The target is the restriction system protein Mrr-like N-terminal domain-containing protein from Pseudomonadota.

Target sequence: MYPVHDVDAILLLAMSLAAKRRPAELVEIIAAADLAQGAIPPETKLSDSFYRLSEYGLICAQDGGYTLTPDAQQILSGHAKKAKTPERIHDIKENLADFHLNGEHAIILLTVEQIAAAIAAHQAGKRIIGKNLLMPKPKPVEDSKRPGQHRPFKSFATRRRKEK

Starting minibinder sequence: GSEEEAAIIAELIERYREAAERAAQEGIEAGREEIVETADELYDYFDDDDDADLVFVVIEALANPDLDEISFFYRMQLLLDAFDRFLASR

Predicted starting complex, target first:
């Protein structure tokens, strides 16, 4: 039986958002957790969660990043397209509670220092983007141009969807 | 078909962009309702897209009036970039 913690469900959700196309870097997973929760779990809880989820074969390191295993994909499956985040977290926790260890798995050991560095990097980037949109702009004495062309967002998420 | 969908999507993105500009120039509440409404409509086109869950989670957050300004504009821009990429991929 998996020893369920809230942070485990948050991390699985974050990875489901960040690692869709390829394994996600730690900073990308942290960004996804922030987007989903409005808050980042403490470094010690994140470190313990990476250990626990990897020990149970729900996440693994791959290609310099981290990804969900097929067992984790099953735990995450079945949500309604418009299920709210608290409902998604609740359902993940319920599915985790029924999960059984099924073999030996490589452990992901992330130090508090590694996680703190990734959190700091994310917060710095978030502050730059948010400040640029909040900074006083030169008064628009003429027609405004396209403000959405200021800067392209670069994130953990990039579509791989085939054209229709 | 897909040409009609692309035109609808492009129009929705333009409405979103105009509302985003209003929010940046006049304050969040000047654009929040239209930003959320257009994003919700755009989300319905993300049925099988890898970004669908991310888009939904971020829209949910933008609708929350307690979200601070830096977090709001970060998410608003993230969605605009995702919508632009989505349209370009069609």
């Amino acid at each position: 039986m998996y020893p369920v913690h809230d942070v485990d469900a948050i991390l699985l959700l974050a990875m489901s958002l960040a690692a869709k196309r390829r394994p996600a870097e730690l900073v990308e997973i942290i960004a996804a957790a922030d987007l989903a929760q409005g808050a980042i779990p403490p470094e010690t809880k994140l470190s313990d969660s990476f250990y626990r989820l990897s020990e149970y074969g729900l996440i693994c390191a791959q290609d310099g990043g981290y990804t969900l295993t097929p067992d984790a994909q099953q735990i995450l499956s079945g949500h309604a397209k418009k299920a709210k985040t608290p409902e998604r977290i609740h359902d993940i926790k319920e599915n985790l509670a029924d999960f059984h260890l099924n073999g030996e798995h490589a452990i992901i050991l992330l130090t508090v220092e590694q996680i703190a560095a990734a959190i700091a990097a994310h917060q710095a980037g978030k502050r730059i983007i948010g400040k640029n949109l909040l900074m006083p702009k030169p008064k628009p004495v003429e027609d405004s141009k396209r403000p959405g062309q200021h800067r392209p967002f670069k994130s953990f998420a990039t579509r791989r969807r085939k054209e229709k | 078909g897909s040409e009609e969908e692309a035109a609808i999507i492009a129009e929705l993105i333009e409405r979103y962009r105009e509302a985003a500009e209003r929010a940046a120039q006049e304050g969040i509440e000047a654009g929040r309702e239209e930003i959320v409404e257009t994003a919700d409509e755009l989300y319905d086109y993300f049925d099988d897209d890898d970004d669908a869950d991310l888009v939904f989670v971020v829209i949910e957050a933008l609708a929350n009036p307690d979200l601070d300004e830096i977090s709001f504009f970060y998410r608003m821009q993230l969605l605009l970039d995702a919508f632009d990429r989505f349209l370009a991929s069609r």

All structures and binding outcomes here are computer predictions, not measurements.

## Round 1: D53L

True or false: the binder replacement D53L costs some predicted binding.

Result: False; predicted binding is retained. D53 forms salt bridges with target K20 and R88, whereas leucine rests against target L17 and R88 in a shifted pose. New nonpolar contact may offset the lost charge pairs. The starting sequence remains the working design.

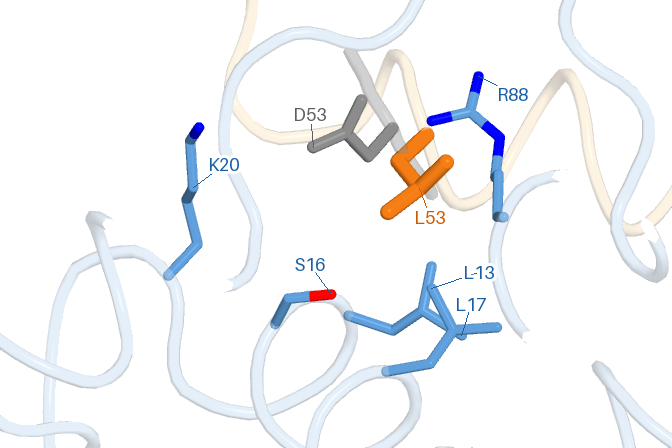
D53L near target L17, K20 and R88, with the old side chain in gray, the new one in orange and target residues in blue. Dashes in these pictures mark polar contacts in a single prediction; the text counts only contacts that most of the models share.

## Round 2: L54Y/F56M

Does L54Y/F56M retain, exceed or fall short of the working design's binding?

Result: It is predicted to retain it. Binder position 54 moves from target L17 to L35, while position 56 keeps target K82 and trades A83 for K84. These look like even exchanges of packing, and neither replacement is kept.

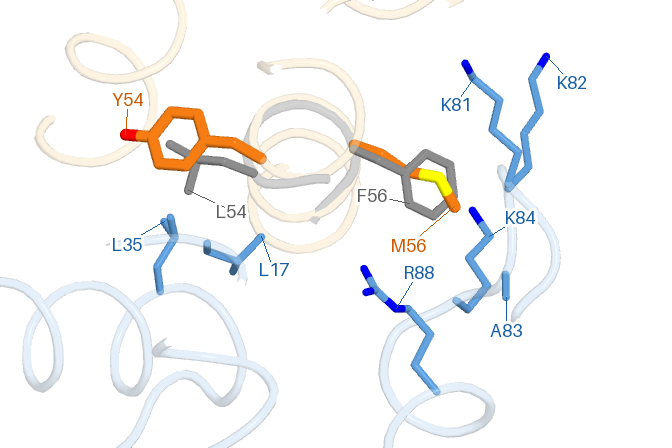
L54Y/F56M with target L17, L35, K82, A83 and K84.

## Round 3: A24Q/V57I

Is A24Q/V57I a gain-of-affinity change?

Result: Yes, predicted affinity improves. A24 only grazes target L133, but glutamine lies against it and hydrogen-bonds to its backbone. Isoleucine at 57 keeps valine's contact with target A36 and also reaches L13 and L17, plausibly filling that hydrophobic patch better. Either replacement could be responsible, and both enter the working design.

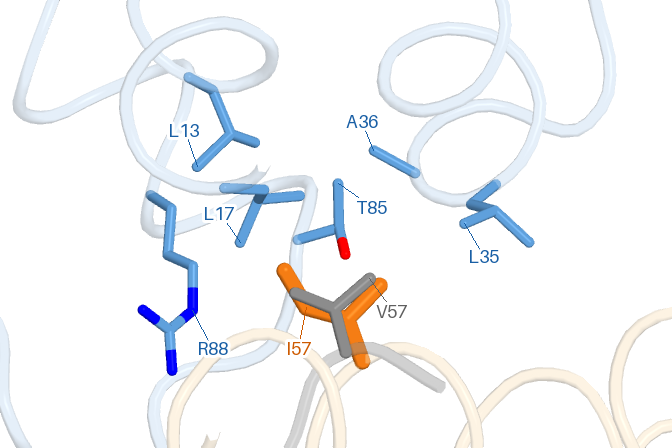
V57I among target L13, L17, L35 and A36.

## Round 4: R75Q

Would R75Q bind more weakly than the working design, or more strongly?

Result: More strongly, the prediction says. R75 hydrogen-bonds to the backbone of target D34 and L35, but holds a positive charge near target K126. Neutral glutamine gives up those bonds while still touching L35. Relief from repulsion probably outweighs the loss, and R75Q is carried forward.

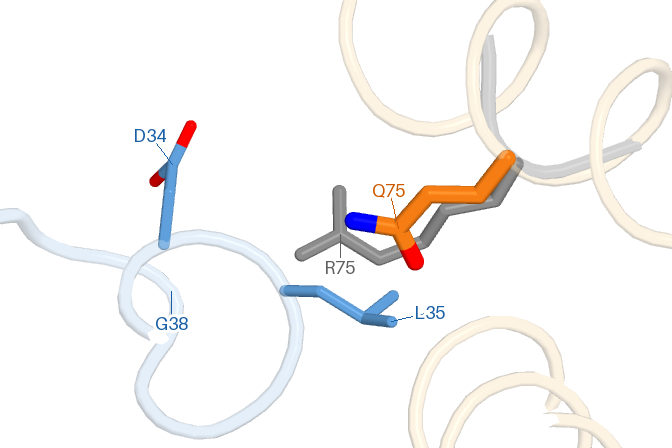
R75Q beside target D34, L35 and G38.

## Round 5: D44Q/F46W/D51W/S71D

How does D44Q/F46W/D51W/S71D change binding?

Result: It severely erodes predicted binding. Binder positions 44 and 51 lose their salt bridges to target K82 and R21, and the backbone at 46 loses its hydrogen bond to target K81. At 71, a salt bridge replaces serine's hydrogen bond to target K126, but the new acid sits near target D34. Lost attraction and added repulsion may both contribute. The set is dropped.

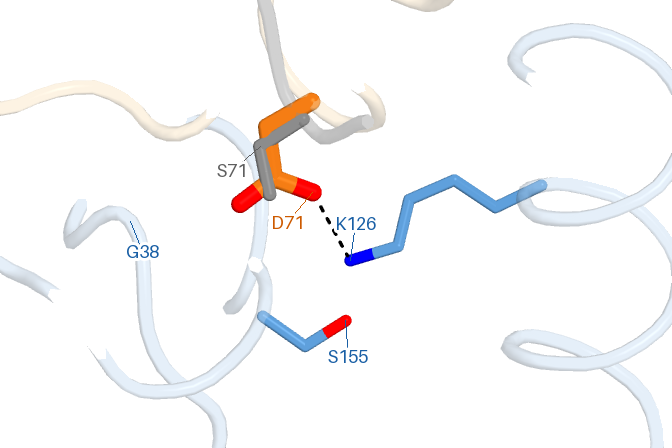
S71D with target G38, K126 and S155.

## Round 6: E69Q

Does E69Q bind less or more avidly than the working design?

Result: About equally avidly, as modelled. Glutamate and glutamine both lie against target L134, suggesting that this contact does not need a charge. E69 stays.

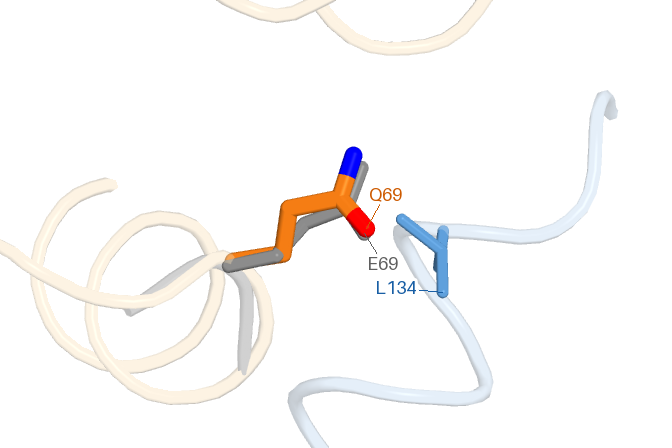
E69Q beside target L134, with the old binder overlaid on the new pose.

## Round 7: F56Q

True or false: F56Q costs the binder some of its binding.

Result: True, predicted binding falls. F56 lies against target K82 and K84. Glutamine keeps the K82 contact and hydrogen-bonds to the backbone of K82 and A83, but the pose shifts and the backbone of binder Y43 loses its bond to target K81. A large nonpolar surface may suit the lysines' hydrocarbon stems better than an amide does. F56 stays.

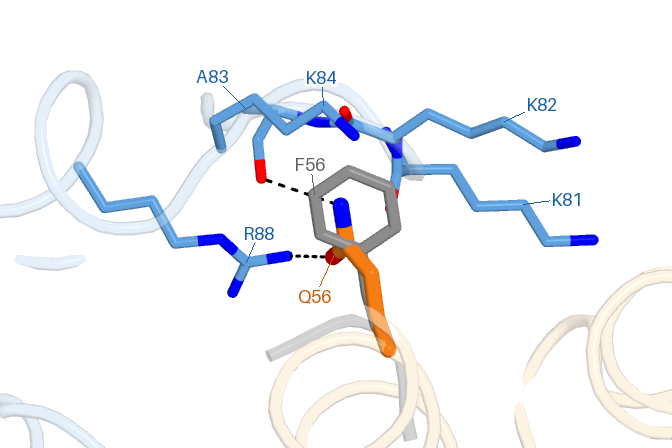
F56Q along the target loop from K81 to K84.

## Round 8: Q24I/Y43F/D53P/F56M

Does Q24I/Y43F/D53P/F56M match, exceed or fall short of the working design's binding?

Result: It falls far short in the prediction. The side chains at 24 and 43 lose hydrogen bonds to the backbone of target L133 and K81, respectively, and methionine at 56 keeps target K82 but not K84. Proline at 53 removes the salt bridge to target R88 and may disturb the binder's third helix. No single replacement can be blamed, and none is kept.

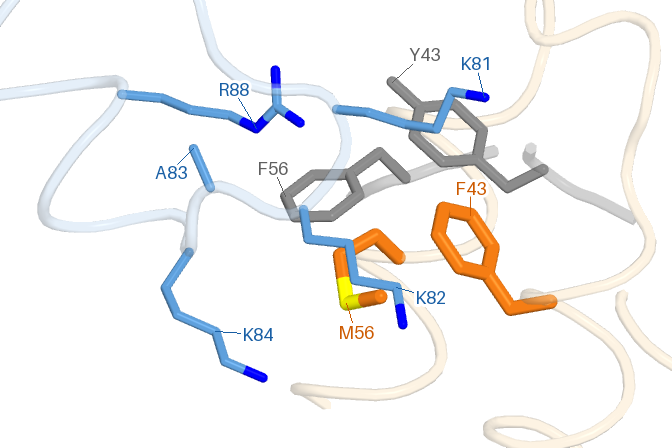
Y43F/F56M near target K81, K82 and K84.

## Round 9: D44A/I57S/I70L/S71A

Does D44A/I57S/I70L/S71A bring a gain in affinity?

Result: No, predicted affinity drops sharply. The binder adopts a different pose, without D44's salt bridge to target K82 or S71's hydrogen bond to target K126. Position 57, now serine, leaves target L13, L17 and A36 to bond with R21, and binder L70 occupies that patch instead. Removing a hydrophobic anchor could explain the rearrangement, though the other replacements may share in it. The working design is unchanged.

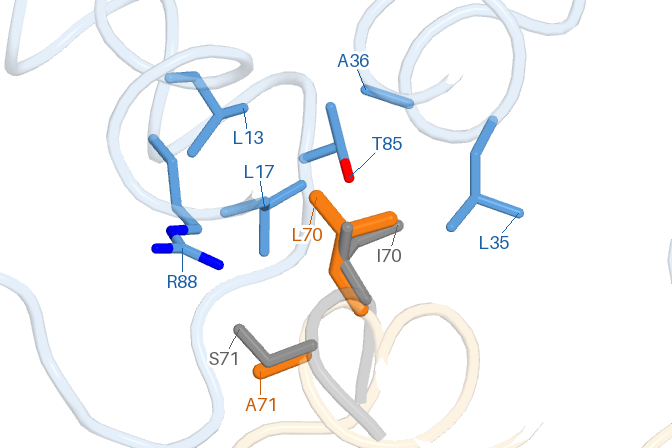
I70L/S71A near target L13, L17, L35 and A36, with the old binder overlaid on the new pose.

## Round 10: D50W/Y74Q

Would D50W/Y74Q make binding weaker or stronger?

Result: Much weaker, by prediction. D50 sits against target K20, and Y74 spans target H122, K126 and I129. The variant settles into a different pose, with W50 on target L134 and P136, and Q74 on target I128. Losing the tyrosine's broad ring may matter, but so may adding bulk in the binder's loop. Both are discarded.

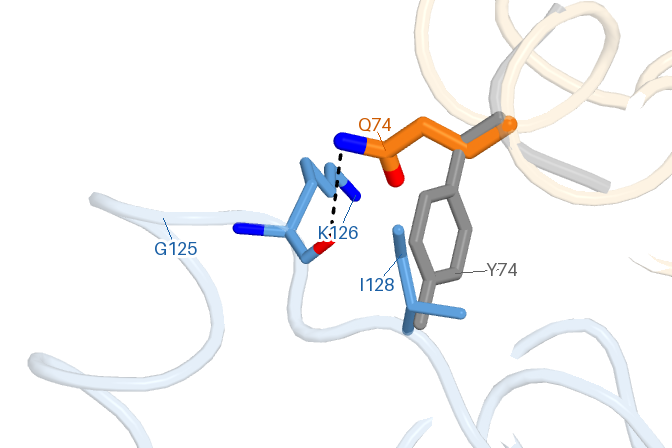
Y74Q near target G125, K126 and I128, with the old binder overlaid on the new pose.

## Round 11: Y43L/F56W

What does Y43L/F56W do to binding?

Result: It leaves predicted binding about as is. Leucine at 43 still touches target K81 and K82 but lacks tyrosine's side-chain hydrogen bond. Tryptophan at 56 keeps a ring against K82 and adds hydrogen bonds to the backbone of target K82 and A83. Gains and losses may cancel, and the pair is not adopted.

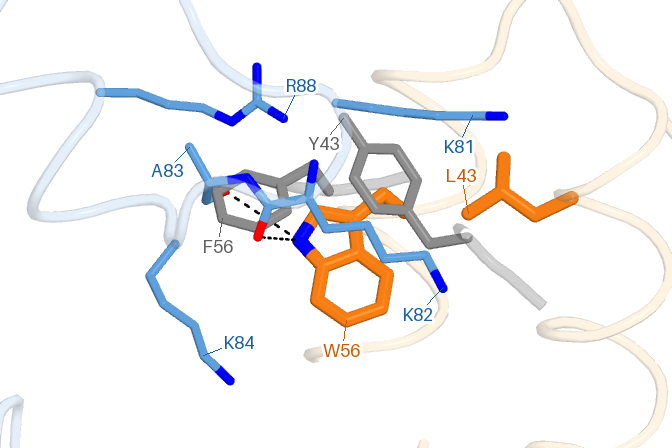
Y43L/F56W beside target K81, K82 and A83.

## Round 12: Y43H/L54F/F56W/I57M

Does Y43H/L54F/F56W/I57M bind less or more avidly than the working design?

Result: More avidly, as computed. Phenylalanine at 54 settles against target L35, which leucine only brushed. Methionine at 57 keeps target L13, L17 and A36 and extends to L35. W56 again bonds to the backbone of target K82 and A83, while H43 keeps tyrosine's packing against K81 and K82. Fuller coverage of the hydrophobic patch is a plausible cause, though no replacement is tested alone. All four join the working design.

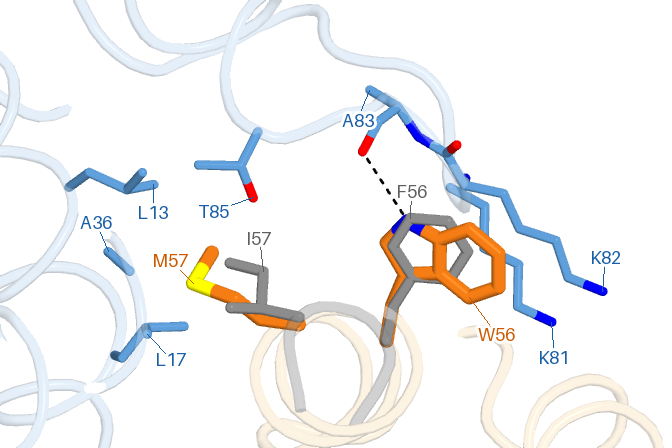
F56W/I57M with target L13, L17, A36, K82 and A83.

## Round 13: I35L

True or false: I35L weakens the binder's hold on the target.

Result: False; modelled binding is retained. Binder position 35, in the second helix, makes no lasting target contact as either isoleucine or leucine, which probably explains the indifference. I35 stays.

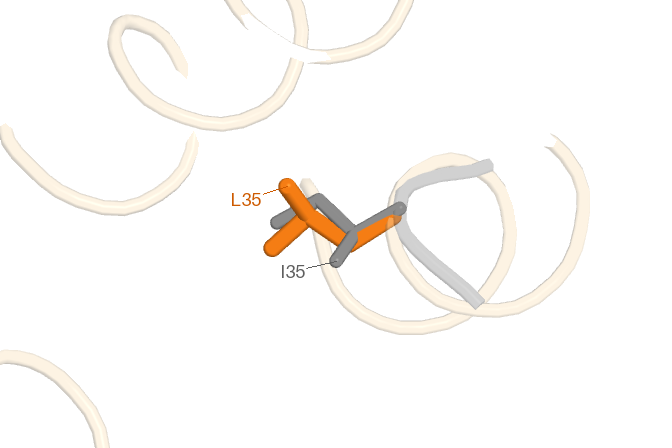
I35L in the binder, with no target residue close enough to draw.

## Round 14: Q77N

Does Q77N retain, exceed or fall short of the working design's binding?

Result: It is expected to retain it. Q77 rests against target I129 and L133, whereas the shorter asparagine hydrogen-bonds to the I129 backbone. As the pose shifts, binder F73 moves from target L133 and L134 to G130. The trade appears even, and Q77 stays.

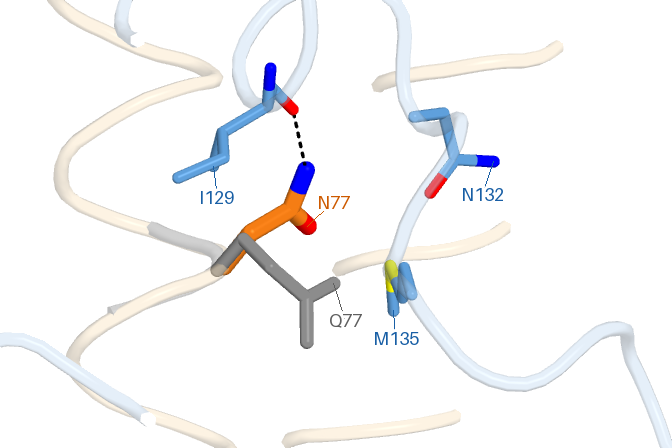
Q77N near target I129, N132 and M135, with the old binder overlaid on the new pose.

## Round 15: V58S

Is V58S a gain-of-affinity replacement?

Result: No, predicted affinity is essentially unchanged. Serine gives up most of valine's contact with target L35, and binder D53 parts from target H79. Neither contact seems essential, perhaps because other residues still cover L35 and hold the nearby target loop. V58 stays.

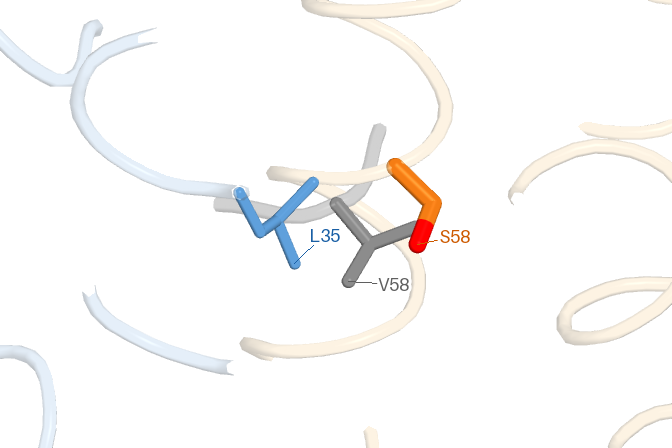
V58S beside target L35.

## Round 16: V58S/Q77N

Would V58S/Q77N bind more weakly than the working design, or more strongly?

Result: Probably neither; the predictions are roughly equal. S58 again draws back from target L35, and N77 swaps glutamine's packing for a bond to the backbone of target I129. The replacements behave together much as they do separately, and neither is kept.

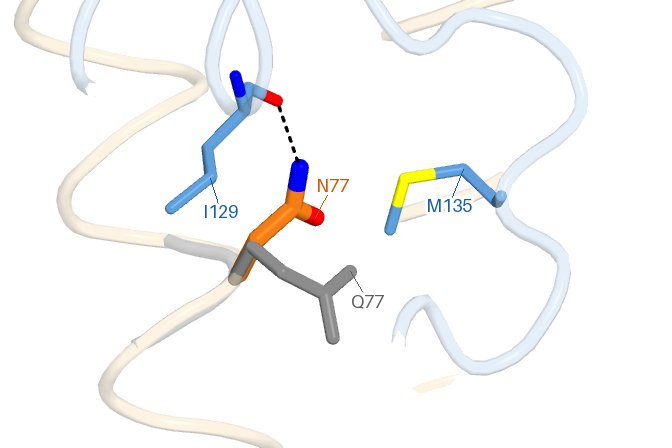
Q77N near target I129 and M135, with the old binder overlaid on the new pose.

## What the target wants

The best design overall comes from round 12. It carries A24Q/Y43H/L54F/F56W/I57M/R75Q and is predicted to bind far better than the start, with a confidently modelled interface.

Final sequence: GSEEEAAIIAELIERYREAAERAQQEGIEAGREEIVETADELHDYFDDDDDADFVWMVIEALANPDLDEISFFYQMQLLLDAFDRFLASR

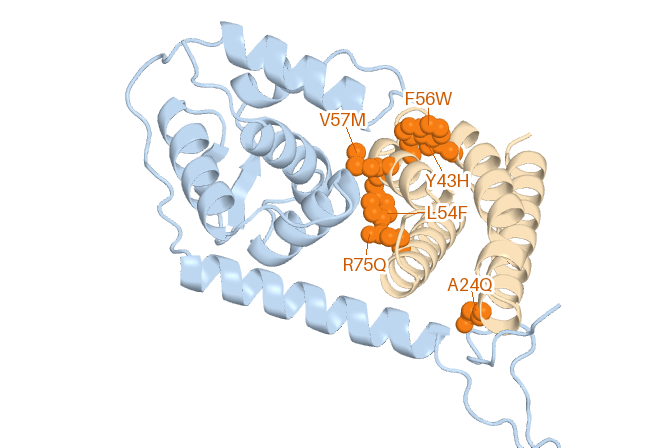
The final complex, with the target in pale blue, the binder in pale orange and side chains that differ from the start as orange spheres.

The predictions favor generous hydrophobic coverage of target L13, L17, L35 and A36, here supplied mainly by binder M57 and F54. Beside the target's K81 to K84 loop, they favor a large, mostly nonpolar residue at 56. Tryptophan offers both packing and hydrogen bonds, while glutamine makes similar bonds and fares worse than phenylalanine. Along the target's H122 to L134 stretch, the best design uses hydrophobic or aromatic side chains at 70, 73 and 74, with Q24 reaching target L133.

On this lysine- and arginine-rich surface, the predictions also favor keeping the acids at binder 44 and 51, and neutral glutamine over arginine at 75, near target K126. Binder positions 35, 58, 69 and 77 tolerate the replacements tried, and 53 tolerates leucine. Changes to avoid include stripping several acids at once, proline at 53, serine at 57, tryptophan at 50 and glutamine at 74, though each of these warnings rests on replacements made in combination.